Redesigning a minibinder against a DtxR-type protein

The target is an HTH DtxR-type domain-containing protein from Bacillota.

Target sequence: MKRMSDISYNRRVHYYIALYELFQEQECLHCVDIARKLSISLPAASRMLQKLISEGLIEKKSYQSICLTQAGKGQLQKTYHTYCELISYFSRIPTFTEEDRLESSLLCLGSFPHSRIEKLVRSADCIGTEKGCQTLR

Starting minibinder: VPNWSREELVRRLGDLHSRAFGGPPPEAIPELRRQVDELLASAEAAGYKPVAFLIRIARDELN

Here is the predicted structure of the unmutated complex.
């Protein structure tokens, strides 16, 4: 299955968020933990984890356990911080359900460059104001 | 109104957002507006609220 090649929807972001949440609960993981968290097959989870190992974000330990590297901790924390800022931004939209907020946040993380996201979340003061409030440039 | 899948709408959203906020040349803006309006109509017809919201942000940038 082909995936988008640009700043479009990016499955890697889903892995970053899931991994961050799992590593808040556990010091090390197994592939089955990620597969269960994301509701994906073990082969699919294994392929992505091998990629993240080759990129130096996670490393294998004893008994096939997987732990964060120092670089991985930094990357996941940064990504998760931006995710929380986006959730806060979308929480100001009264017609959005919690699912809408989460989906919108993941869409932004996977589709937009960081500079676009920064401008969006900085405009949060304008969303809750009078009808005439415009988005930032 | 094209009947694009959710995945296709998301892919096109990313592309249009990048072009809308990337300082498009004035001669490109009319076609970009048309593409944004078309994508918005498709997302609204499908009931995809998050996608439609993000498309509206791009539309406002072009106006």
């Amino acid at each position: 299955m082909k995936r988008m090649s640009d700043i479009s929807y990016n499955r890697r972001v889903h892995y970053y968020i899931a991994l961050y949440e799992l590593f808040q609960e556990q010091e090390c993981l197994h592939c089955v933990d990620i597969a269960r968290k994301l509701s994906i097959s073990l082969p699919a989870a294994s392929r992505m984890l091998q990629k993240l190992i080759s990129e130096g974000l996670i490393e294998k330990k004893s008994y096939q356990s997987i732990c964060l590297t120092q670089a991985g901790k930094g990357q996941l924390q940064k990504t998760y911080h931006t995710y929380c800022e986006l959730i806060s931004y979308f929480s100001r939209i009264p017609t959005f359900t919690e699912e809408d907020r989460l989906e919108s946040s993941l869409l932004c993380l996977g589709s937009f460059p960081h500079s676009r996201i920064e401008k969006l979340v900085r405009s949060a003061d304008c969303i809750g104001t009078e009808k005439g409030c415009q988005t930032l440039r | 109104v094209p009947n694009w899948s959710r995945e296709e709408l998301v892919r096109r959203l990313g592309d249009l957002h990048s072009r809308a906020f990337g300082g498009p040349p004035p001669e490109a803006i009319p076609e970009l507006r048309r593409q944004v309006d078309e994508l918005l109509a498709s997302a609204e017809a499908a009931g995809y609220k998050p996608v439609a919201f993000l498309i509206r942000i791009a539309r406002d940038e072009l106006n």

All structures and outcomes here are computed predictions about the interface, and none was checked by experiment.

Round 1 made the binder replacements E7D, R11L and F21R, which were predicted to be harmful. In the binder's first helix, E7 and R11 had no steady partners, while F21 lay against target R116. The variant could not be placed reliably, but swapping that ring for arginine may have brought two positive charges together. The starting sequence remained the working design.

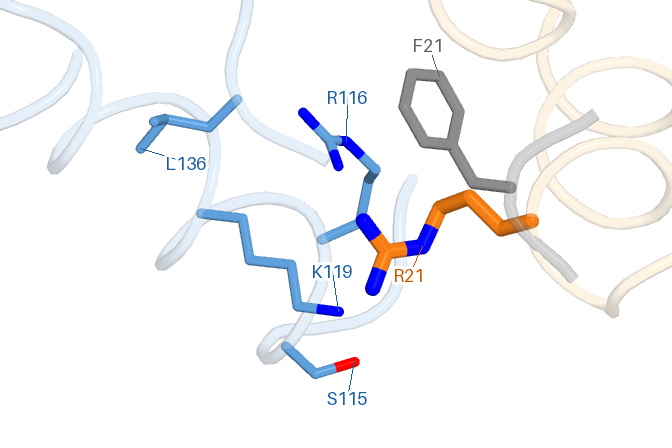
F21R laid onto the earlier pose near target S115, R116 and K119, with the old side chain gray, the new one orange and target residues blue. Each close-up shows one of several predicted models, with close polar atoms joined by dashes; some don't hold up in repeat predictions, and the text doesn't count them.

Round 2 tried K49S and L54R in the third helix, a pair predicted to destabilize the complex severely. Binder L54 had sat among target F90, L107, C108 and F112, and binder K49 had made a hydrogen bond to the target's T95 backbone and a salt bridge with its D100. No dependable pose emerged. A charge in that greasy patch is the likely problem, though losing the lysine could have added to it.

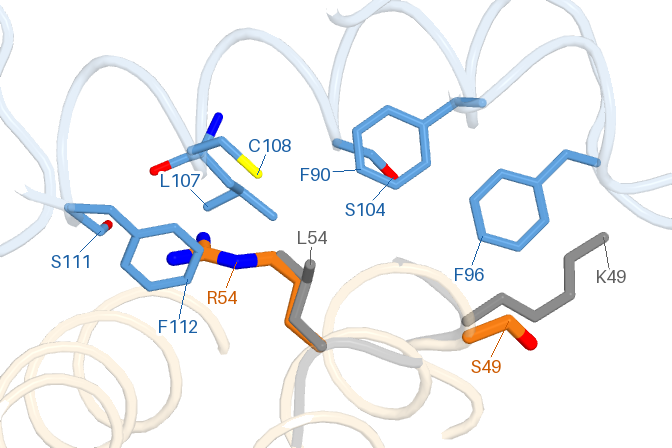
L54R and K49S laid onto the earlier pose, with target F90, F96, L107, C108 and F112.

In round 3, R11Y, F21W and K49Q were predicted to be harmful. The binder shifted and gained contacts: its Y11 met target M4, its W21 spread across target S115, R116 and K119, and its H17 also reached R116. However, binder Q49 only brushed target T95, F96 and D100. The added packing apparently did not make up for the lysine's lost hydrogen bond and salt bridge.

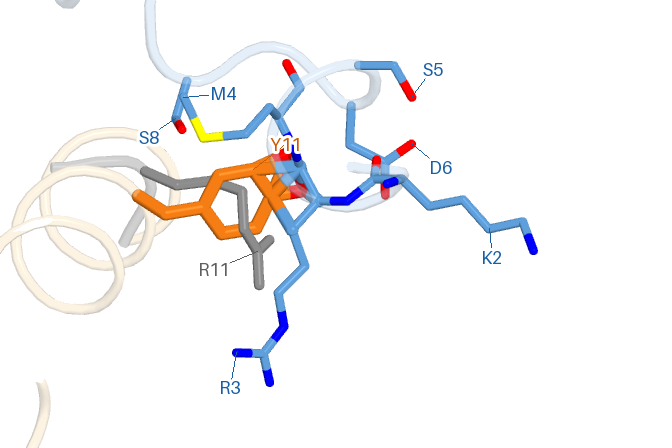
R11Y beside the target stretch from K2 to D6.

Round 4 paired R6Y with K49H and was predicted to destabilize the complex. Binder R6 and K49 had formed salt bridges with target E103 and D100, respectively. The new pose was uncertain, but neither tyrosine nor a mostly neutral histidine would be expected to complement those acids as well.

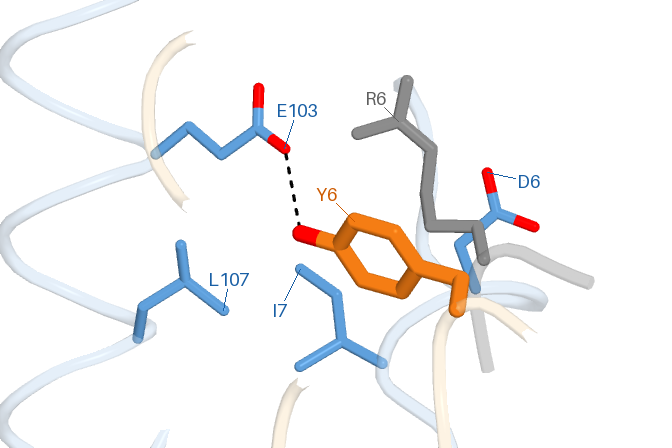
R6Y with target D6, I7, E103 and L107.

Round 5 combined V10L, F21Q and L54M, which were predicted to be harmless but no improvement. In a shifted pose, binder L10 only grazed target L107, Q21 had no steady partner, and M54 kept target L107 and F112 but lost F90 and C108. Binder K49 traded its salt bridge for packing against target F96, while binder F53 left target I93 and F96 for L120. Gains and losses seem to have balanced, and the working design was unchanged.

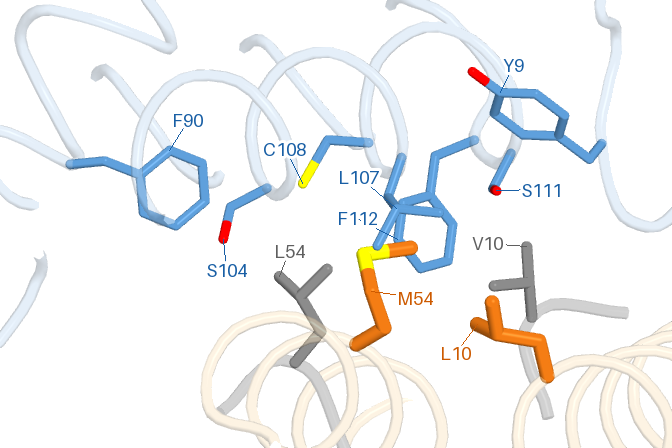
L54M and V10L with target Y9, F90, L107, C108 and F112.

Round 6 introduced R11E and H17F, which were predicted to stabilize the complex greatly. Binder H17 had touched target F112, whereas F17 rested on both S111 and F112. The pose moved, bringing binder F21 onto target P113 and binder E61 into a salt bridge with target R116. A nonpolar residue plausibly suits this surface better. Binder E11 had no steady contact, but its share of the gain cannot be separated out. Both replacements entered the working design.

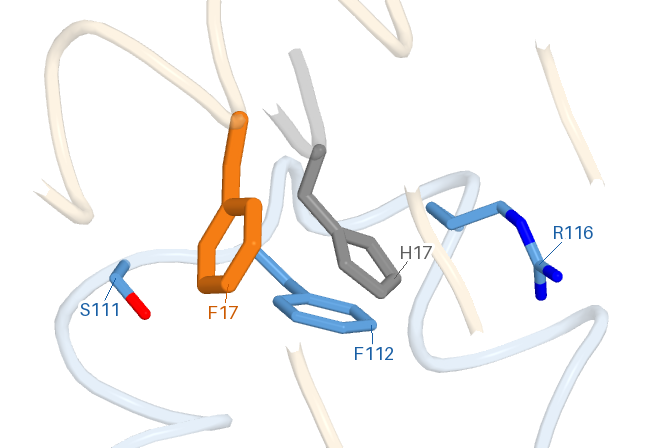
H17F next to target S111, F112 and R116.

For round 7, the replacements were E7S, G14T and F53V, and they were predicted to be harmful. Binder F53 had spanned target Y89, F90, I93 and F96, but valine reached only the latter two. Faint contacts from binder positions 7 and 14 to target K2 and S111 also disappeared. Valine was probably too short to cover this hydrophobic cluster.

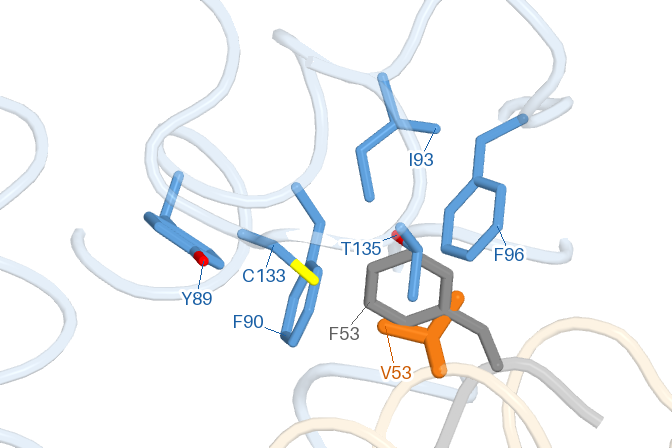
F53V with target Y89, F90, I93 and F96.

Round 8 tested F21W and L54W, predicted to be very harmful together. Binder F21 had covered target F112, P113 and R116, and L54 still occupied the patch between target F90 and F112. The variant found no convincing pose. Tryptophan is hydrophobic, but it may be too bulky for a site that accommodated leucine and methionine.

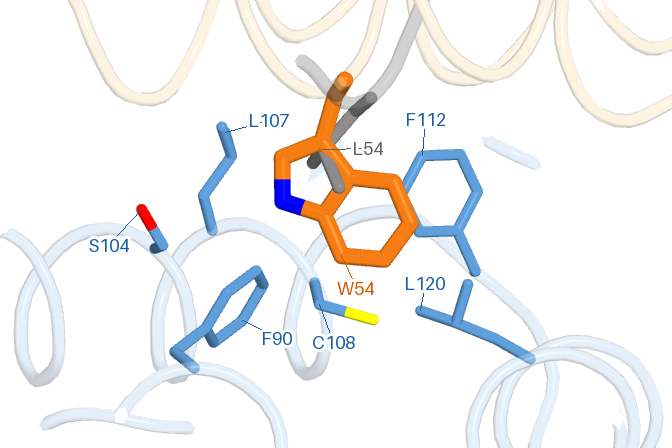
L54W among target F90, L107, C108 and F112.

With E7L and L13H, round 9 was predicted to destabilize the complex sharply. Binder E7 had only skimmed target K2, as had binder L13 with target L107 and S111, and the new placement was unreliable. Such light contacts do not explain so large a loss, although histidine might have disturbed the binder's own core.

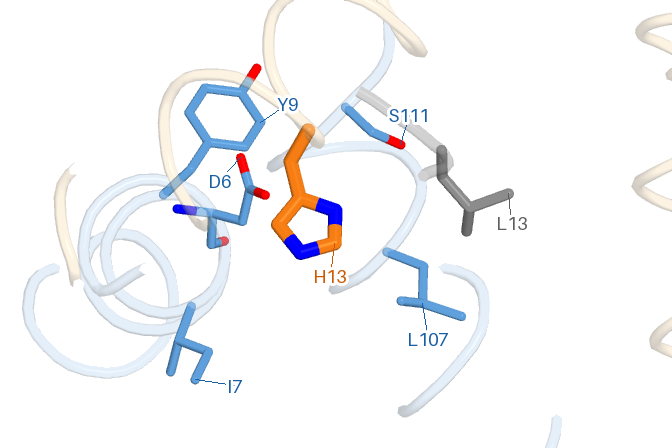
L13H overlaid on the earlier pose, near target Y9, L107 and S111.

Round 10 brought in E7N, F17H and E61A, a set predicted to be strongly harmful. It removed both the phenyl ring lying on target S111 and F112 and the carboxylate paired with target R116, and yielded no trustworthy pose. Either loss could have mattered, probably more than the slight contact between binder E7 and target K2.

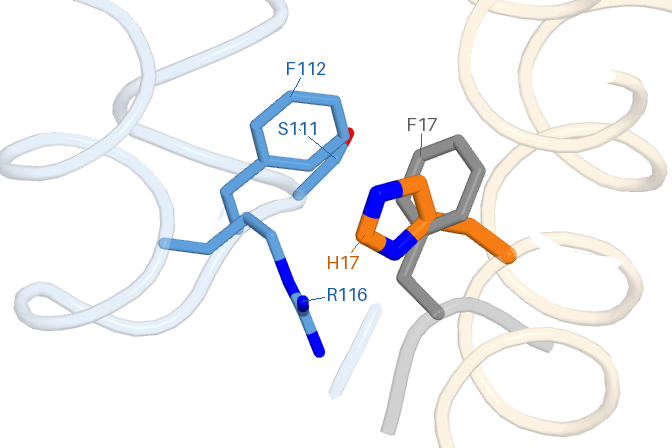
F17H with target S111, F112 and R116.

In round 11, F17E, L54W and I57V were predicted to destabilize the complex heavily. All three original residues had touched target F112, with binder I57 also reaching target L120. No pose could be assigned with confidence. Adding a charge, adding bulk and shortening a side chain around one aromatic ring likely spoiled the fit.

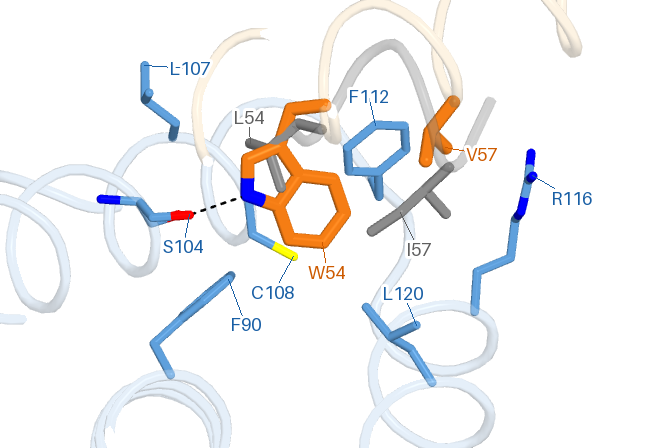
L54W and I57V with target F90, L107, F112 and L120.

Round 12 made R6H and P50Q, which were predicted to be very harmful. Binder R6 had paired with target E103, and binder P50 had nestled against target D100, E103 and S104. The variant's position was unresolved, but this acidic helix may favor a positive partner and a compact residue that lets the binder come close.

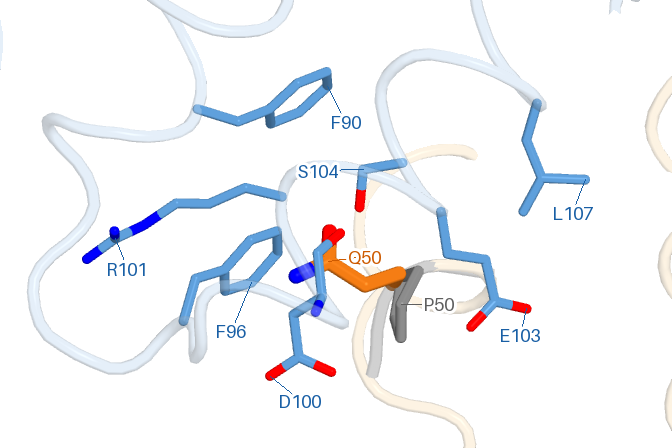
P50Q superimposed on the earlier pose, with target D100, E103 and S104.

The replacements in round 13 were L9M, G14A and D15R, and they were predicted to be helpful. Where binder G14 had hardly touched target S111, A14 packed against S8, Y9 and S111. Binder E11 gained a hydrogen bond to the target's Y9 backbone and binder L13 settled onto target L107, though binder I57 lost target L120. Alanine fills a small gap and favors a helix, making it the likeliest contributor, since M9 had no steady partner and R15 sat near the like charge of target K2. All three were carried forward.

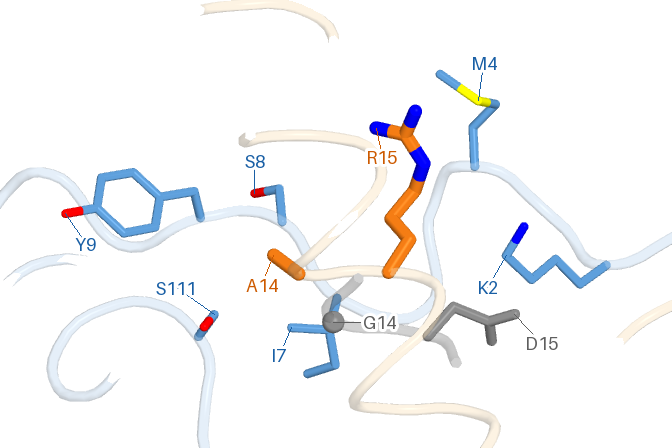
G14A and D15R with target K2, S8, Y9 and S111.

Round 14 tried Y48T, F53W and L54V, which were predicted to destabilize the complex greatly. Binder Y48, in a loop, had both packed against and hydrogen bonded to target E103, and threonine did neither. Binder W53 lost target Y89, V54 exchanged target F90 for S104, and binder L13 came off target L107. The damage may have been spread across all three sites.

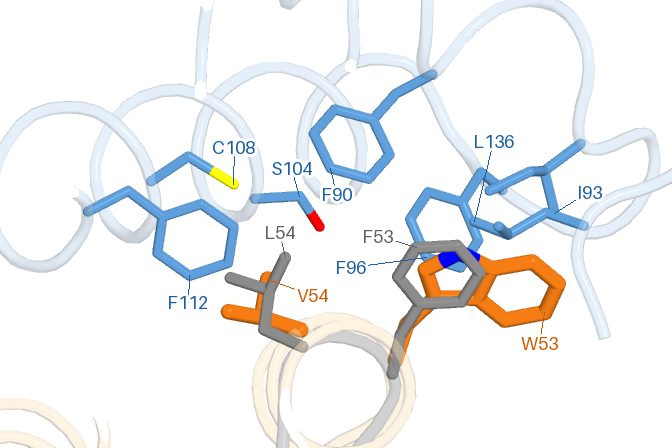
L54V and F53W with target F90, I93, F96, S104 and F112.

Round 15 combined E7A, F53H and E61T and was predicted to be harmful. Binder H53 kept target F90, I93 and F96 but lost Y89. Binder A14 lost target S111, while binder K49 gained target F96. Little changed at the other two sites: E7 had merely brushed target R11, and E61, by then without a steady partner, became a threonine grazing target R116. Thinner packing is a possible cause.

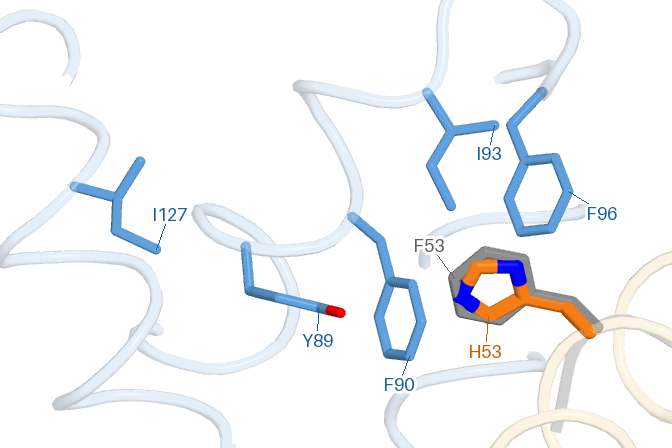
F53H beside target Y89, F90, I93 and F96.

In round 16, E7Y, E11W and R19K were predicted to be severely harmful. Binder E11 had held the backbone of target Y9, and binder R19 had packed against and formed a salt bridge with target D6. There was no reliable new pose. Tryptophan cannot accept a hydrogen bond as glutamate does, and two added aromatic residues may have crowded the target's N-terminal segment.

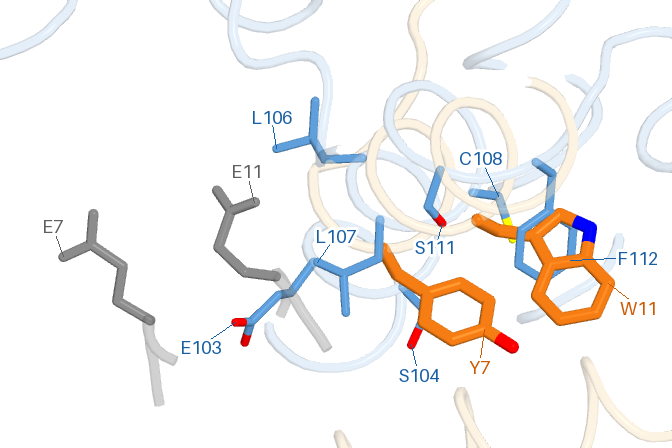
E11W and E7Y laid onto the earlier pose, with target E103, L107 and S111.

Round 17 made F17A, F53H and I55A, which were predicted to stabilize the complex. Binder A17 still touched target F112, H53 again lost target Y89, and position 55 had no steady contact before or after. Binder L13 moved from target L107 to S111, binder K49 gained target F96, and binder I57 regained target L120. Because F53H also appeared in the unfavorable round 15, its companions evidently mattered. Perhaps the smaller residue at 17 let its neighbors settle, but nothing isolated that effect.

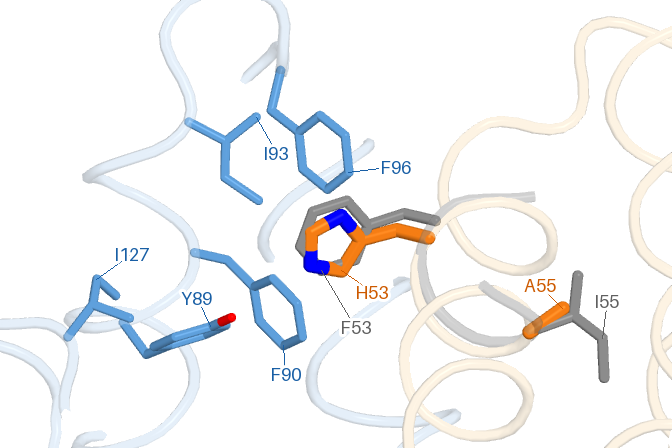
F53H and I55A with target Y89, F90, I93 and F96.

That variant became the working design and was the best overall, predicted to form a far more stable complex than the start. It carried L9M, R11E, G14A, D15R, H17A, F53H and I55A.

Final sequence: VPNWSREEMVERLARLASRAFGGPPPEAIPELRRQVDELLASAEAAGYKPVAHLARIARDELN

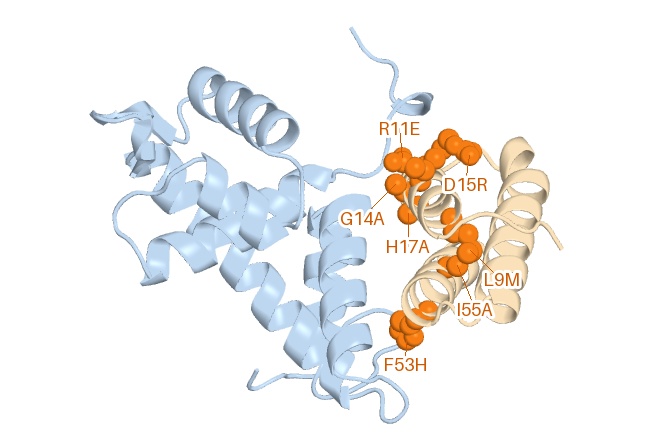
The whole final complex, with the target pale blue, the binder pale orange and side chains that differ from the start as orange spheres.

For this target, the predictions favor nonpolar packing around its F112, supplied by binder A17, F21, L54 and I57. Position 54 seems to need a medium hydrophobic side chain: methionine was tolerated, while arginine, tryptophan and valine appeared only in large losses. Position 17 did well with phenylalanine or alanine, suggesting that nonpolar character counts for more than size. Position 53 favors a single ring against target F90, I93 and F96, with histidine acceptable in some contexts. Compact binder V10 and A14 suit the surface by target Y9, with leucine kept at 13.

Around that center, the predictions favor binder E11 and K49 for hydrogen bonds to the target backbone at Y9 and T95, and binder Y48 and P50 against target E103. They argue against replacing binder R6, putting charges at 17, 21 or 54, and adding tryptophans at the interface. Since every round changed several residues at once, these preferences are inferences from combinations.